The target is the ribosomal processing cysteine protease Prp from Anaerococcus, or possibly one domain of it, and the binder is a nanobody (VHH). Computation is the source of every structure and binding outcome described here, and none is an experimental measurement.

Target sequence: MIDVTLLIKKEKRLGFAIKGHANFDQHGYDIVCAAVSILSYTAVNTLDYYEIDFDFFDDENEMKVSLKNSNEKSEIILNNFEIGIKTLLTNYNEYVNLNYREV

Starting nanobody: QVQLQESGGGLVQAGGSLRLSCAASGSTDSIFLMGWYRQAPGKEREQVAGIFRFGTTTYADSVKGRFTISRDNDTVYLQMNSLKPEDTAVYYCAAGVPSLDISPQSIAYWGQGTQVTVSS

Structure prediction before any mutation:
């Protein structure tokens, strides 16, 4: 199962974390991994493109993107990511969790 | 698909400087992140610095102000100043590319590692 966590402060989005190792499943799981990956890469690359300052952490267990401050552009980008994950949950809620953490 | 070649490691006195380089080759158009990780004996591998395609940089707190990452096309450099004995580690170049088949992780390629030793 893939755990997606949105980082929240005073109702503003300040990033996200993705945890989950491949549990071998020949059906459905690879599609979910691909969907989460493209959503997360797109979010990070768009933050980078608009020169939004963020910290990035990636190891074998977790990928994490965190902002010190939000602005109009970062809110749009992170809200788009959240909407993408929620769209995925409509059909794949057995493989993906969406959680929220106050930071 | 992507090969990473590190160089520039070695032995240096505390307070000294080293410059690491990492040349990427192969299918490099998909690399969105290049950076450096390090692993000291008996410790887990930790992120040191990274640079994204459009120039955003990130640093571990332990190296901020002392290390500077930079990029020239497919070659990434780590300038390490004011080195301390605790910076002693094997330093690995790393590249993040989209991996859609196996796992939602960003780091897909690793170099062989280069030893940095900082003596007192």
């Amino acid at each position: 199962m893939i755990d997606v966590t949105l980082l929240i402060k005073k109702e503003k989005r300040l990033g996200f974390a993705i945890k989950g190792h491949a549990n071998f499943d020949q059906h459905g799981y690879d599609i979910v991994c691909a969907a989460v990956s493209i959503l997360s890469y797109t979010a990070v690359n768009t933050l980078d493109y608009y020169e939004i300052d963020f910290d990035f952490f990636d190891d074998e267990n977790e990928m994490k993107v965190s902002l010190k401050n939000s602005n109009e552009k970062s809110e749009i980008i992170l809200n788009n990511f959240e909407i993408g994950i929620k769209t995925l949950l409509t059909n794949y809620n057995e493989y993906v969790n969406l959680n929220y953490r106050e930071v | 698909q992507v090969q990473l070649q590190e160089s520039g490691g070695g032995l240096v006195q505390a307070g000294g400087s080293l410059r690491l380089s990492c040349a990427a080759s192969g299918s490099t158009d998909s690399i969105f992140l290049m950076g450096w990780y390090r692993q000291a004996p008996g410790k887990e591998r930790e992120q040191v610095a990274g640079i994204f395609r459009f120039g955003t940089t990130t640093y571990a707190d332990s190296v901020k102000g002392r290390f500077t990452i930079s990029r020239d096309n497919d070659t990434v450099y780590l300038q390490m100043n004011s080195l301390k004995p605790e910076d002693t580690a094997v330093y690995y170049c790393a590249a993040g590319v989209p991996s859609l088949d196996i796992s939602p992780q960003s780091i897909a390629y690793w170099g062989q590692g280069t030893q940095v030793t900082v003596s007192s």

The site spans a helical surface of the target, including A34, S37, Y41, V44 and D48, and a strand running from F54 to D58. Residues are numbered sequentially along each chain, with no antibody numbering scheme. Substitutions are always in the nanobody. Each design is made from and compared with the template, the best design so far, which at first is the starting nanobody.

F52V/V97G is expected to be a weaker binder than the template. Nanobody F52, in CDR2, lies against target V44, D48, F54 and F56, while the backbone of V97 in CDR3 hydrogen-bonds to target Y41. Valine has less reach into that largely hydrophobic patch, and glycine may loosen the loop. The variant cannot be placed reliably, so both explanations are inferences.

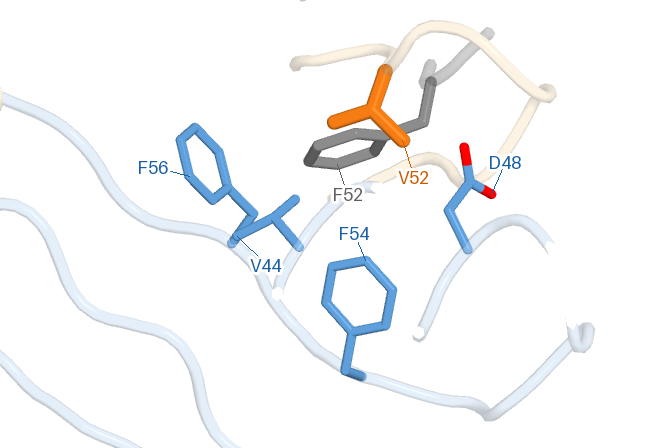
F52V beside target V44, D48, F54 and F56, with the old side chain gray, the new one orange and target residues blue. Throughout, dashed lines are the polar contacts of just the one model drawn; a bond that most other predictions lack is treated as absent in the text.

With F52I/P104L, a weaker binder is again expected. Isoleucine replaces the ring at 52 with a side chain that branches close to the backbone, and leucine replaces a CDR3 proline that rests on target I18. Both positions stay hydrophobic, so shape may matter, although no dependable binding geometry emerges.

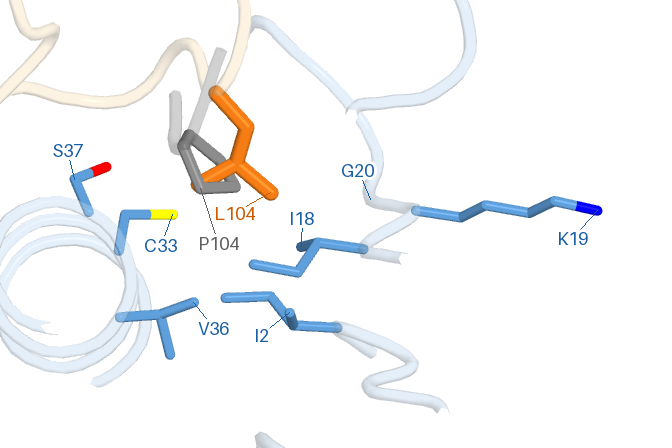
P104L among target I2, I18, K19, G20, V36 and S37.

F52I/S99W is also expected to bind more weakly. Nanobody S99 hydrogen-bonds to target Y41 through its backbone, and tryptophan adds considerable bulk there. The new contacts are uncertain. Every design so far has a beta-branched residue at 52, a possible common cause that is never tested alone.

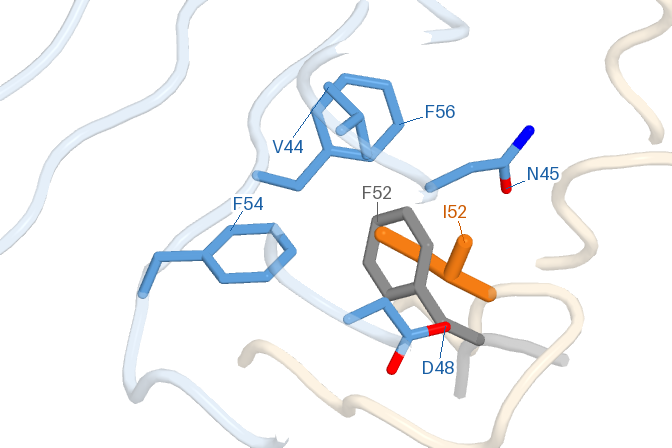
F52I near target V44, N45, D48, F54 and F56.

The expectation for T58D/I107A is a weaker binder. Nanobody T58 lies against target F56 and hydrogen-bonds to its backbone, while the backbone of nanobody I107 bonds to target D58. Aspartate brings negative charge toward an already acidic strand, and alanine removes hydrophobic bulk. Either could hurt, but the model settles on no clear placement.

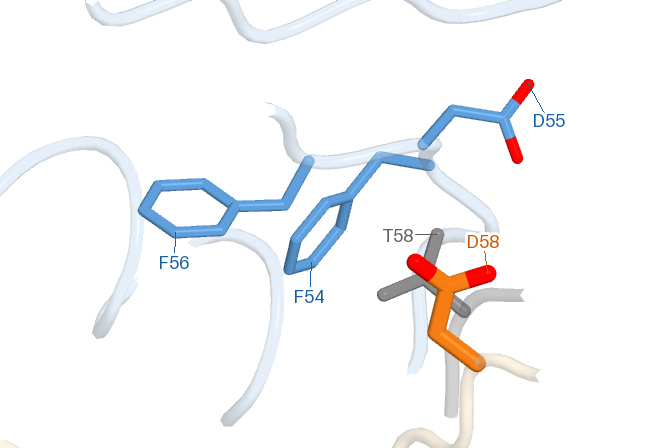
T58D next to target F54, D55 and F56.

F54L/P104V gives what is expected to be a weaker binder. Nanobody F54, in CDR2, covers target D48 and Y49 and makes a backbone hydrogen bond to D48. Leucine lacks its flat aromatic face, and valine removes the proline constraint near target I18. How this variant docks remains unresolved.

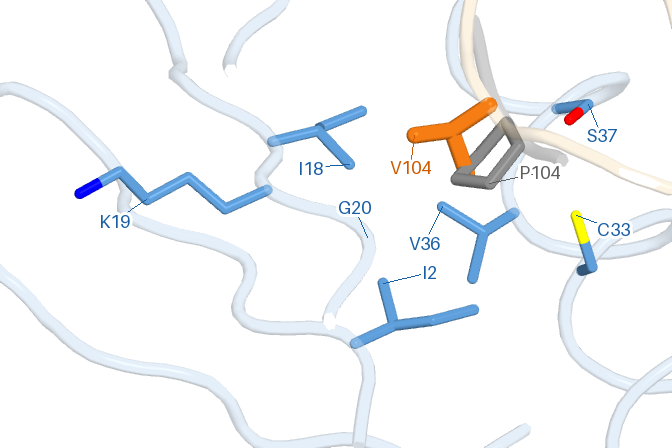
P104V with target I2, I18, K19, G20, V36 and S37.

F54L/P104L is likewise expected to bind more weakly, and it too lacks a trustworthy placement. The longer aliphatic side chain at 104 does not rescue the pairing. Losing the ring beside target Y49 could explain both F54L results, as could a poor fit at 104.

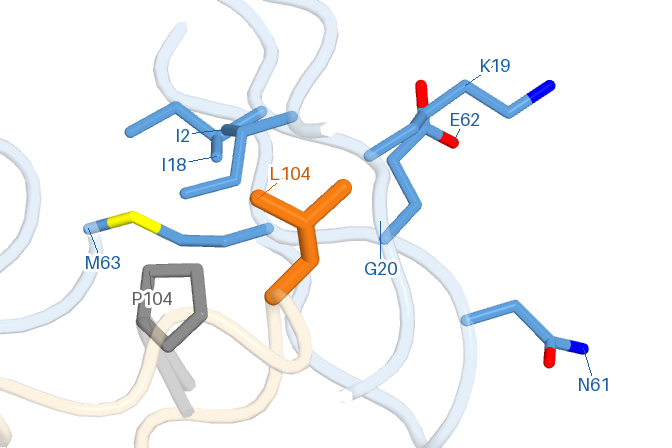
P104L, laid onto the earlier design's pose, near target I18, K19, G20, E62 and M63.

For F52Y/F54L, a much weaker binder is expected. Tyrosine adds a hydroxyl in the patch around target V44 and F56, while the ring beside target Y49 is again missing. Disturbing both CDR2 aromatics together may be costly, though there is no reliable model of the new contacts.

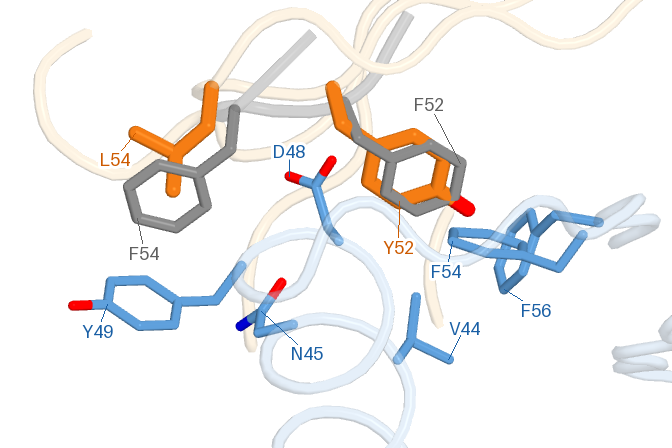
F52Y/F54L facing target V44, D48, Y49, F54 and F56.

F32N/F52Y is expected to be a far weaker binder too. Nanobody F32, in CDR1, leans on target Y41 and N45, and the small, polar asparagine probably cannot cover that surface. The variant's position is uncertain, so the effect of asparagine cannot be separated from that of tyrosine.

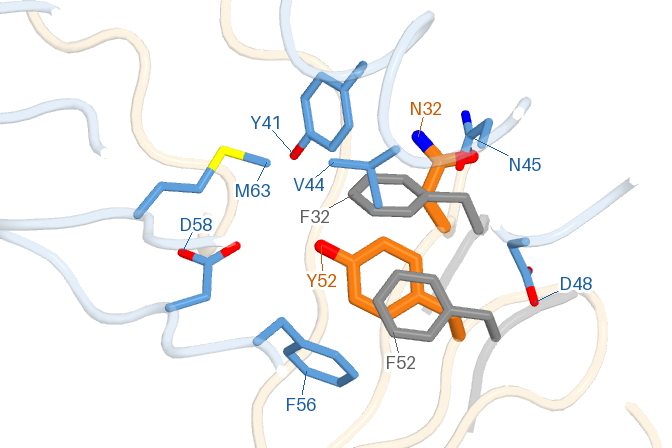
F32N/F52Y with target Y41, V44, N45, D48 and F56.

S99P/D101G is expected to bind about as well as the template. At nanobody position 99, proline trades the backbone hydrogen bond to target Y41 for packing against S37 and Y41. Nanobody D101 has no persistent contact, and glycine only grazes target D30, C33 and A34. Nanobody V97 also loses its bond to Y41, so gains and losses may cancel. The template stays the same.

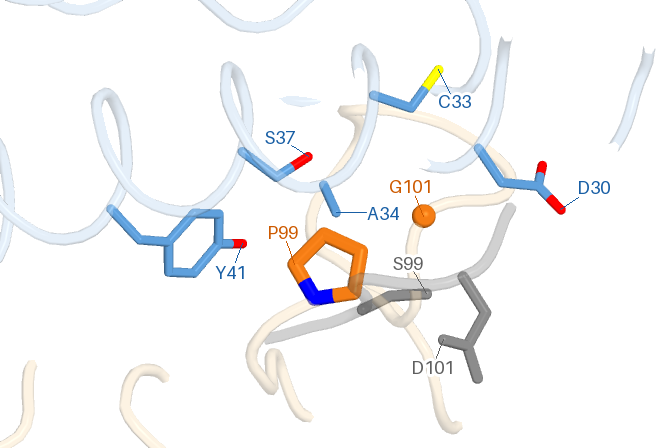
S99P/D101G alongside target D30, C33, A34, S37 and Y41.

F54Y/P104S is expected to be a stronger binder. Nanobody Y54 keeps the backbone hydrogen bond to target D48 and the packing on D48 and Y49. Serine at 104 gives up target I18 and finds no lasting partner in this model. Elsewhere, nanobody L100 gains backbone hydrogen bonds to target A34 and S37, and F32 reaches target F56, while nanobody T58 and V97 lose their bonds to target F56 and Y41. A small polar residue in place of proline may let CDR3 settle against the helix, although neither substitution is isolated. This design becomes the template.

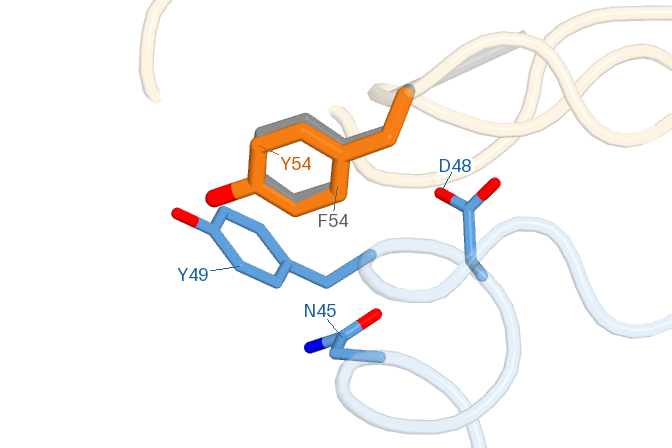
F54Y beside target N45, D48 and Y49.

F52Y/T56H leaves expected binding essentially unchanged. Nanobody Y52 keeps target D48, F54 and F56 but loses V44, which nanobody F32 picks up. Histidine at 56 exchanges threonine's side-chain hydrogen bond to target D48 for one to the backbone of target F54, and also touches D53. Nanobody L33 leaves target F56, and L100 loses its new hydrogen bonds. Tyrosine at 52 can evidently be accommodated in this setting, but the pair is not carried forward.

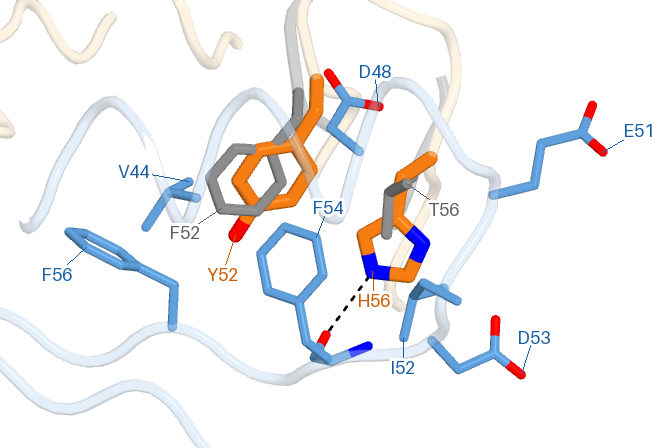
F52Y/T56H near target V44, D48, D53, F54 and F56.

L33A/I102V is expected to be a weaker binder. Alanine at 33, in CDR1, no longer reaches target F56. In the template, nanobody I102 nestles among target I2, I18, V36 and S37, with a backbone hydrogen bond to S37, whereas valine only brushes H21 and A22. The nanobody shifts, and L100 loses its bonds to the helix, although S106 gains one to target Y41. Shortening two hydrophobic side chains plausibly costs too much packing.

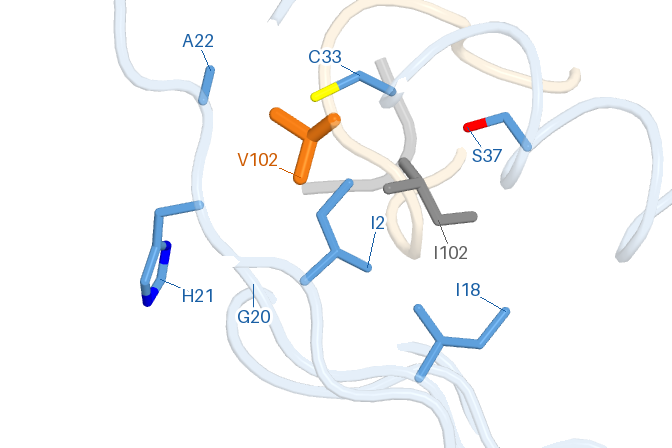
I102V with target I2, I18, H21, A22 and S37.

From F52L/Q105S, a stronger binder is expected. Nanobody L52 still meets target D48, F54 and F56, though not V44. In CDR3, Q105 rests against target D59, while serine only skims D58 and D59. The gains lie along the target strand: nanobody Y37 and T58 hydrogen-bond to the backbone of target D58 and F56 respectively, and T58 also touches D55. Smaller side chains may let the nanobody sit closer. Leucine also branches farther from the backbone than valine or isoleucine, which may suit position 52. Both substitutions enter the template.

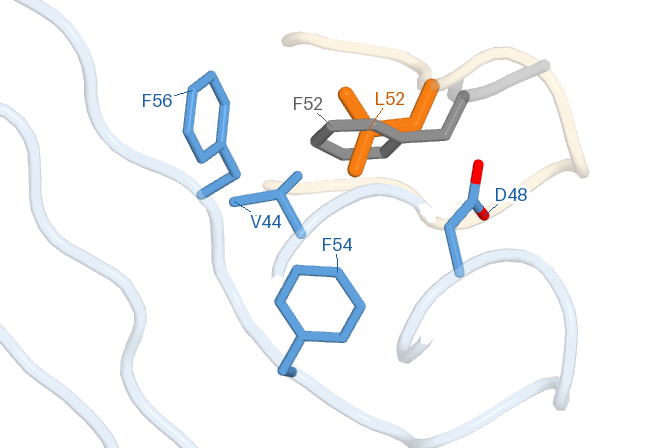
F52L against target V44, D48, F54 and F56.

L33F/D101S is expected to bind more strongly than this template. Nanobody F33 keeps the contact with target F56, now ring against ring. Position 101 moves from target C33 to F24, and serine removes a negative charge facing an acidic protein. In the nanobody framework, R45 gains a salt bridge to target E60 and Q47 meets target F57. Nanobody L52 reaches target V44, while I102 leaves target I2, I18 and V36. The gain may come from this wider rearrangement, and the pair is carried forward.

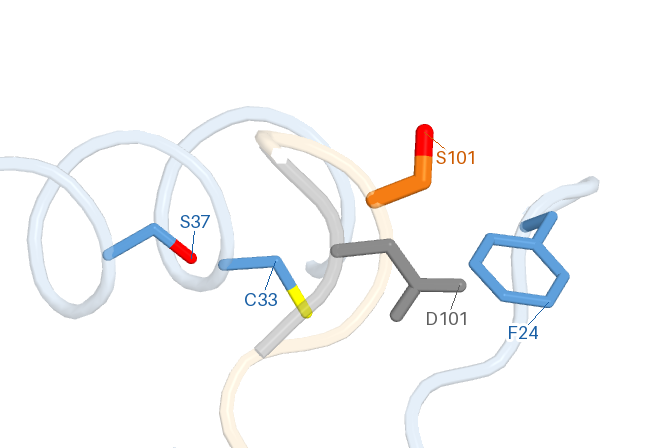
D101S near target F24, C33 and S37.

R53K/T58Y makes for a weaker expected binder. Lysine at 53 preserves both the positive charge and the backbone hydrogen bond to target D48. Tyrosine at 58 lies on target F56 but loses threonine's hydrogen bond to that backbone and its packing on D55 and F57. Nanobody F32 and F33 gain contacts with target N45 and D58 respectively, while L100 loses its bond to A34. The contacts point to position 58 as the likelier cause, since a short hydroxyl side chain suits the edge of a strand.

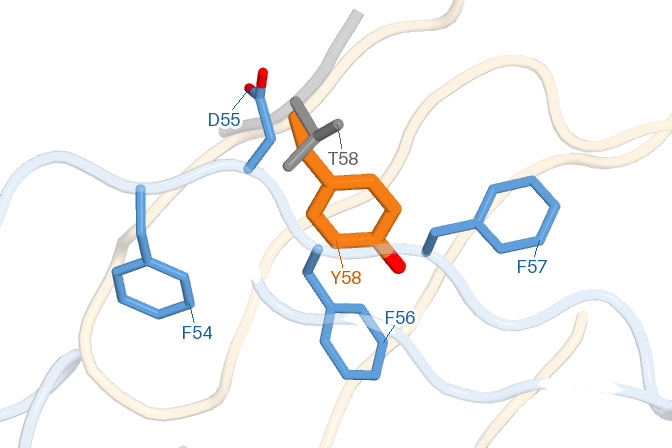
T58Y along target F54, D55, F56 and F57.

With F32I/T57S, expected binding is weaker. Nanobody F32 spans target Y41 and F56, whereas isoleucine reaches only Y41. Position 57 makes only glancing contact with the target strand as either threonine or serine. Nanobody L100 and S104 also lose backbone hydrogen bonds to target A34 and E62 respectively. The ring at 32 probably helps by bridging helix and strand.

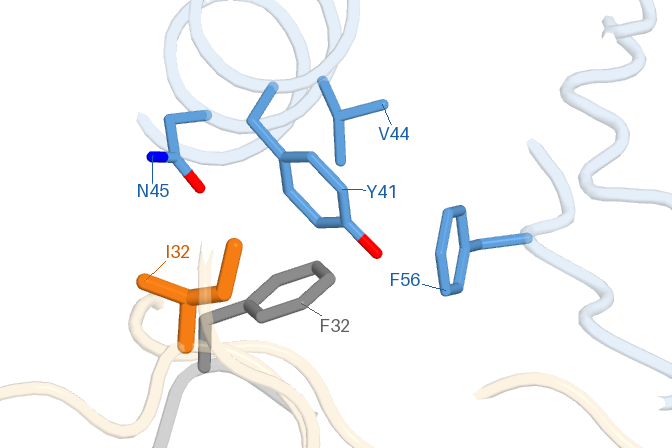
F32I beside target Y41, V44, N45 and F56.

L52F/S104P, which restores two starting residues, is expected to be a much weaker binder. Phenylalanine at 52 touches the same target residues as leucine. By this stage, nanobody S104 rests on target K19, hydrogen-bonds to the G20 backbone and pairs backbone to backbone with E62 and M63. Proline has neither a hydroxyl nor a backbone NH, and it loses those contacts, meeting target I18 and Y41 instead. Other contacts shift too, including the loss of nanobody F32 from target F56. The lost network at 104 is the likelier explanation, though the substitutions are not separated.

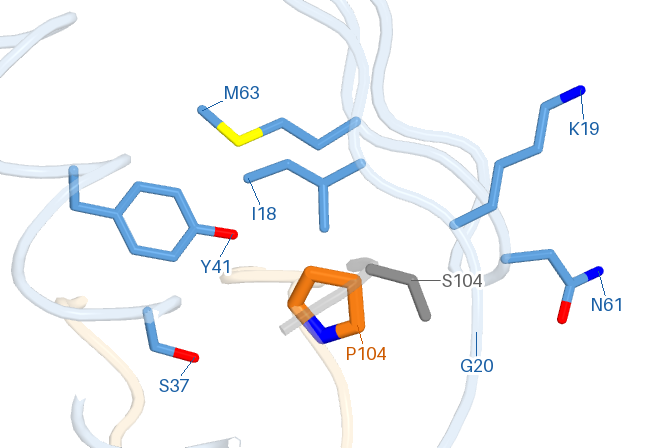
S104P with target I18, K19, G20, Y41 and M63.

Y54S/T56Y is expected to bind far more weakly. Serine at 54 hydrogen-bonds to target D48 but gives up the backbone bond to it and the packing on D48 and Y49. Tyrosine at 56 abandons threonine's hydrogen bonds to D48, instead bonding to target D55 and lying against D53 and F54. Nanobody L52 leaves target V44 and D48, and R53 loses its bond to D48. The drop probably reflects CDR2 losing most of its hold on this aspartate.

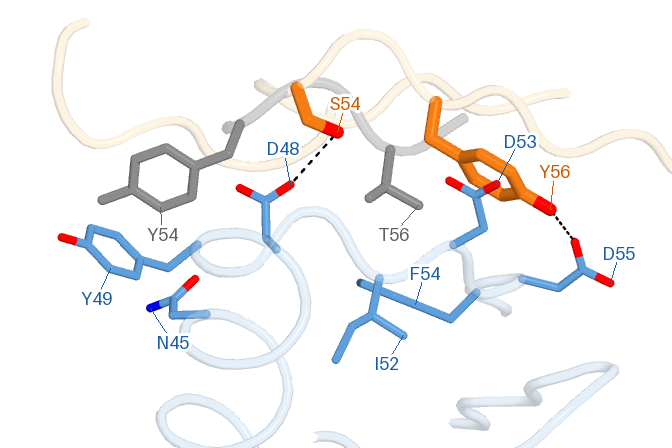
Y54S/T56Y near target D48, Y49, D53, F54 and D55.

The best design overall carries L33F/F52L/F54Y/D101S/P104S/Q105S. It is expected to be a much stronger binder than the starting nanobody, and its interface is modelled with confidence.

Final nanobody: QVQLQESGGGLVQAGGSLRLSCAASGSTDSIFFMGWYRQAPGKEREQVAGILRYGTTTYADSVKGRFTISRDNDTVYLQMNSLKPEDTAVYYCAAGVPSLSISSSSIAYWGQGTQVTVSS

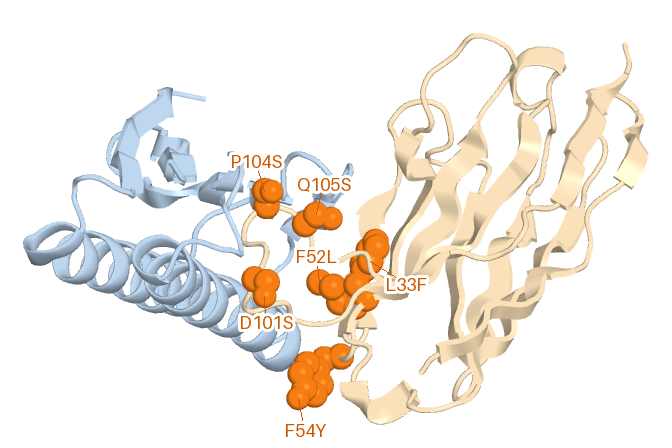
The whole final complex, with the target pale blue, the nanobody pale orange and the side chains that differ from the start as orange spheres.

The predictions favor a binder that grips the target's helix and strand together. Around target Y41, V44, F54 and F56, they favor hydrophobic cover from aromatic rings at nanobody positions 32 and 33 and leucine at 52. Target D48 anchors CDR2 through the nanobody backbone and T56, with an aromatic ring at 54 covering target Y49. Nanobody T58, Y37 and Q47 supply hydrogen bonds to the strand backbone, and R45 pairs with target E60. In CDR3, the favored residues at 101, 104 and 105 are small, polar and uncharged, with S104 bonding to target G20, E62 and M63 and the L100 backbone meeting A34.

Because the substitutions all come in pairs, these preferences are inferences. The predictions disfavor valine or isoleucine at nanobody position 52, loss of the ring at 32 or 54, alanine at 33, aspartate or tyrosine at 58, tyrosine at 56, and proline or a branched hydrophobic side chain at 104.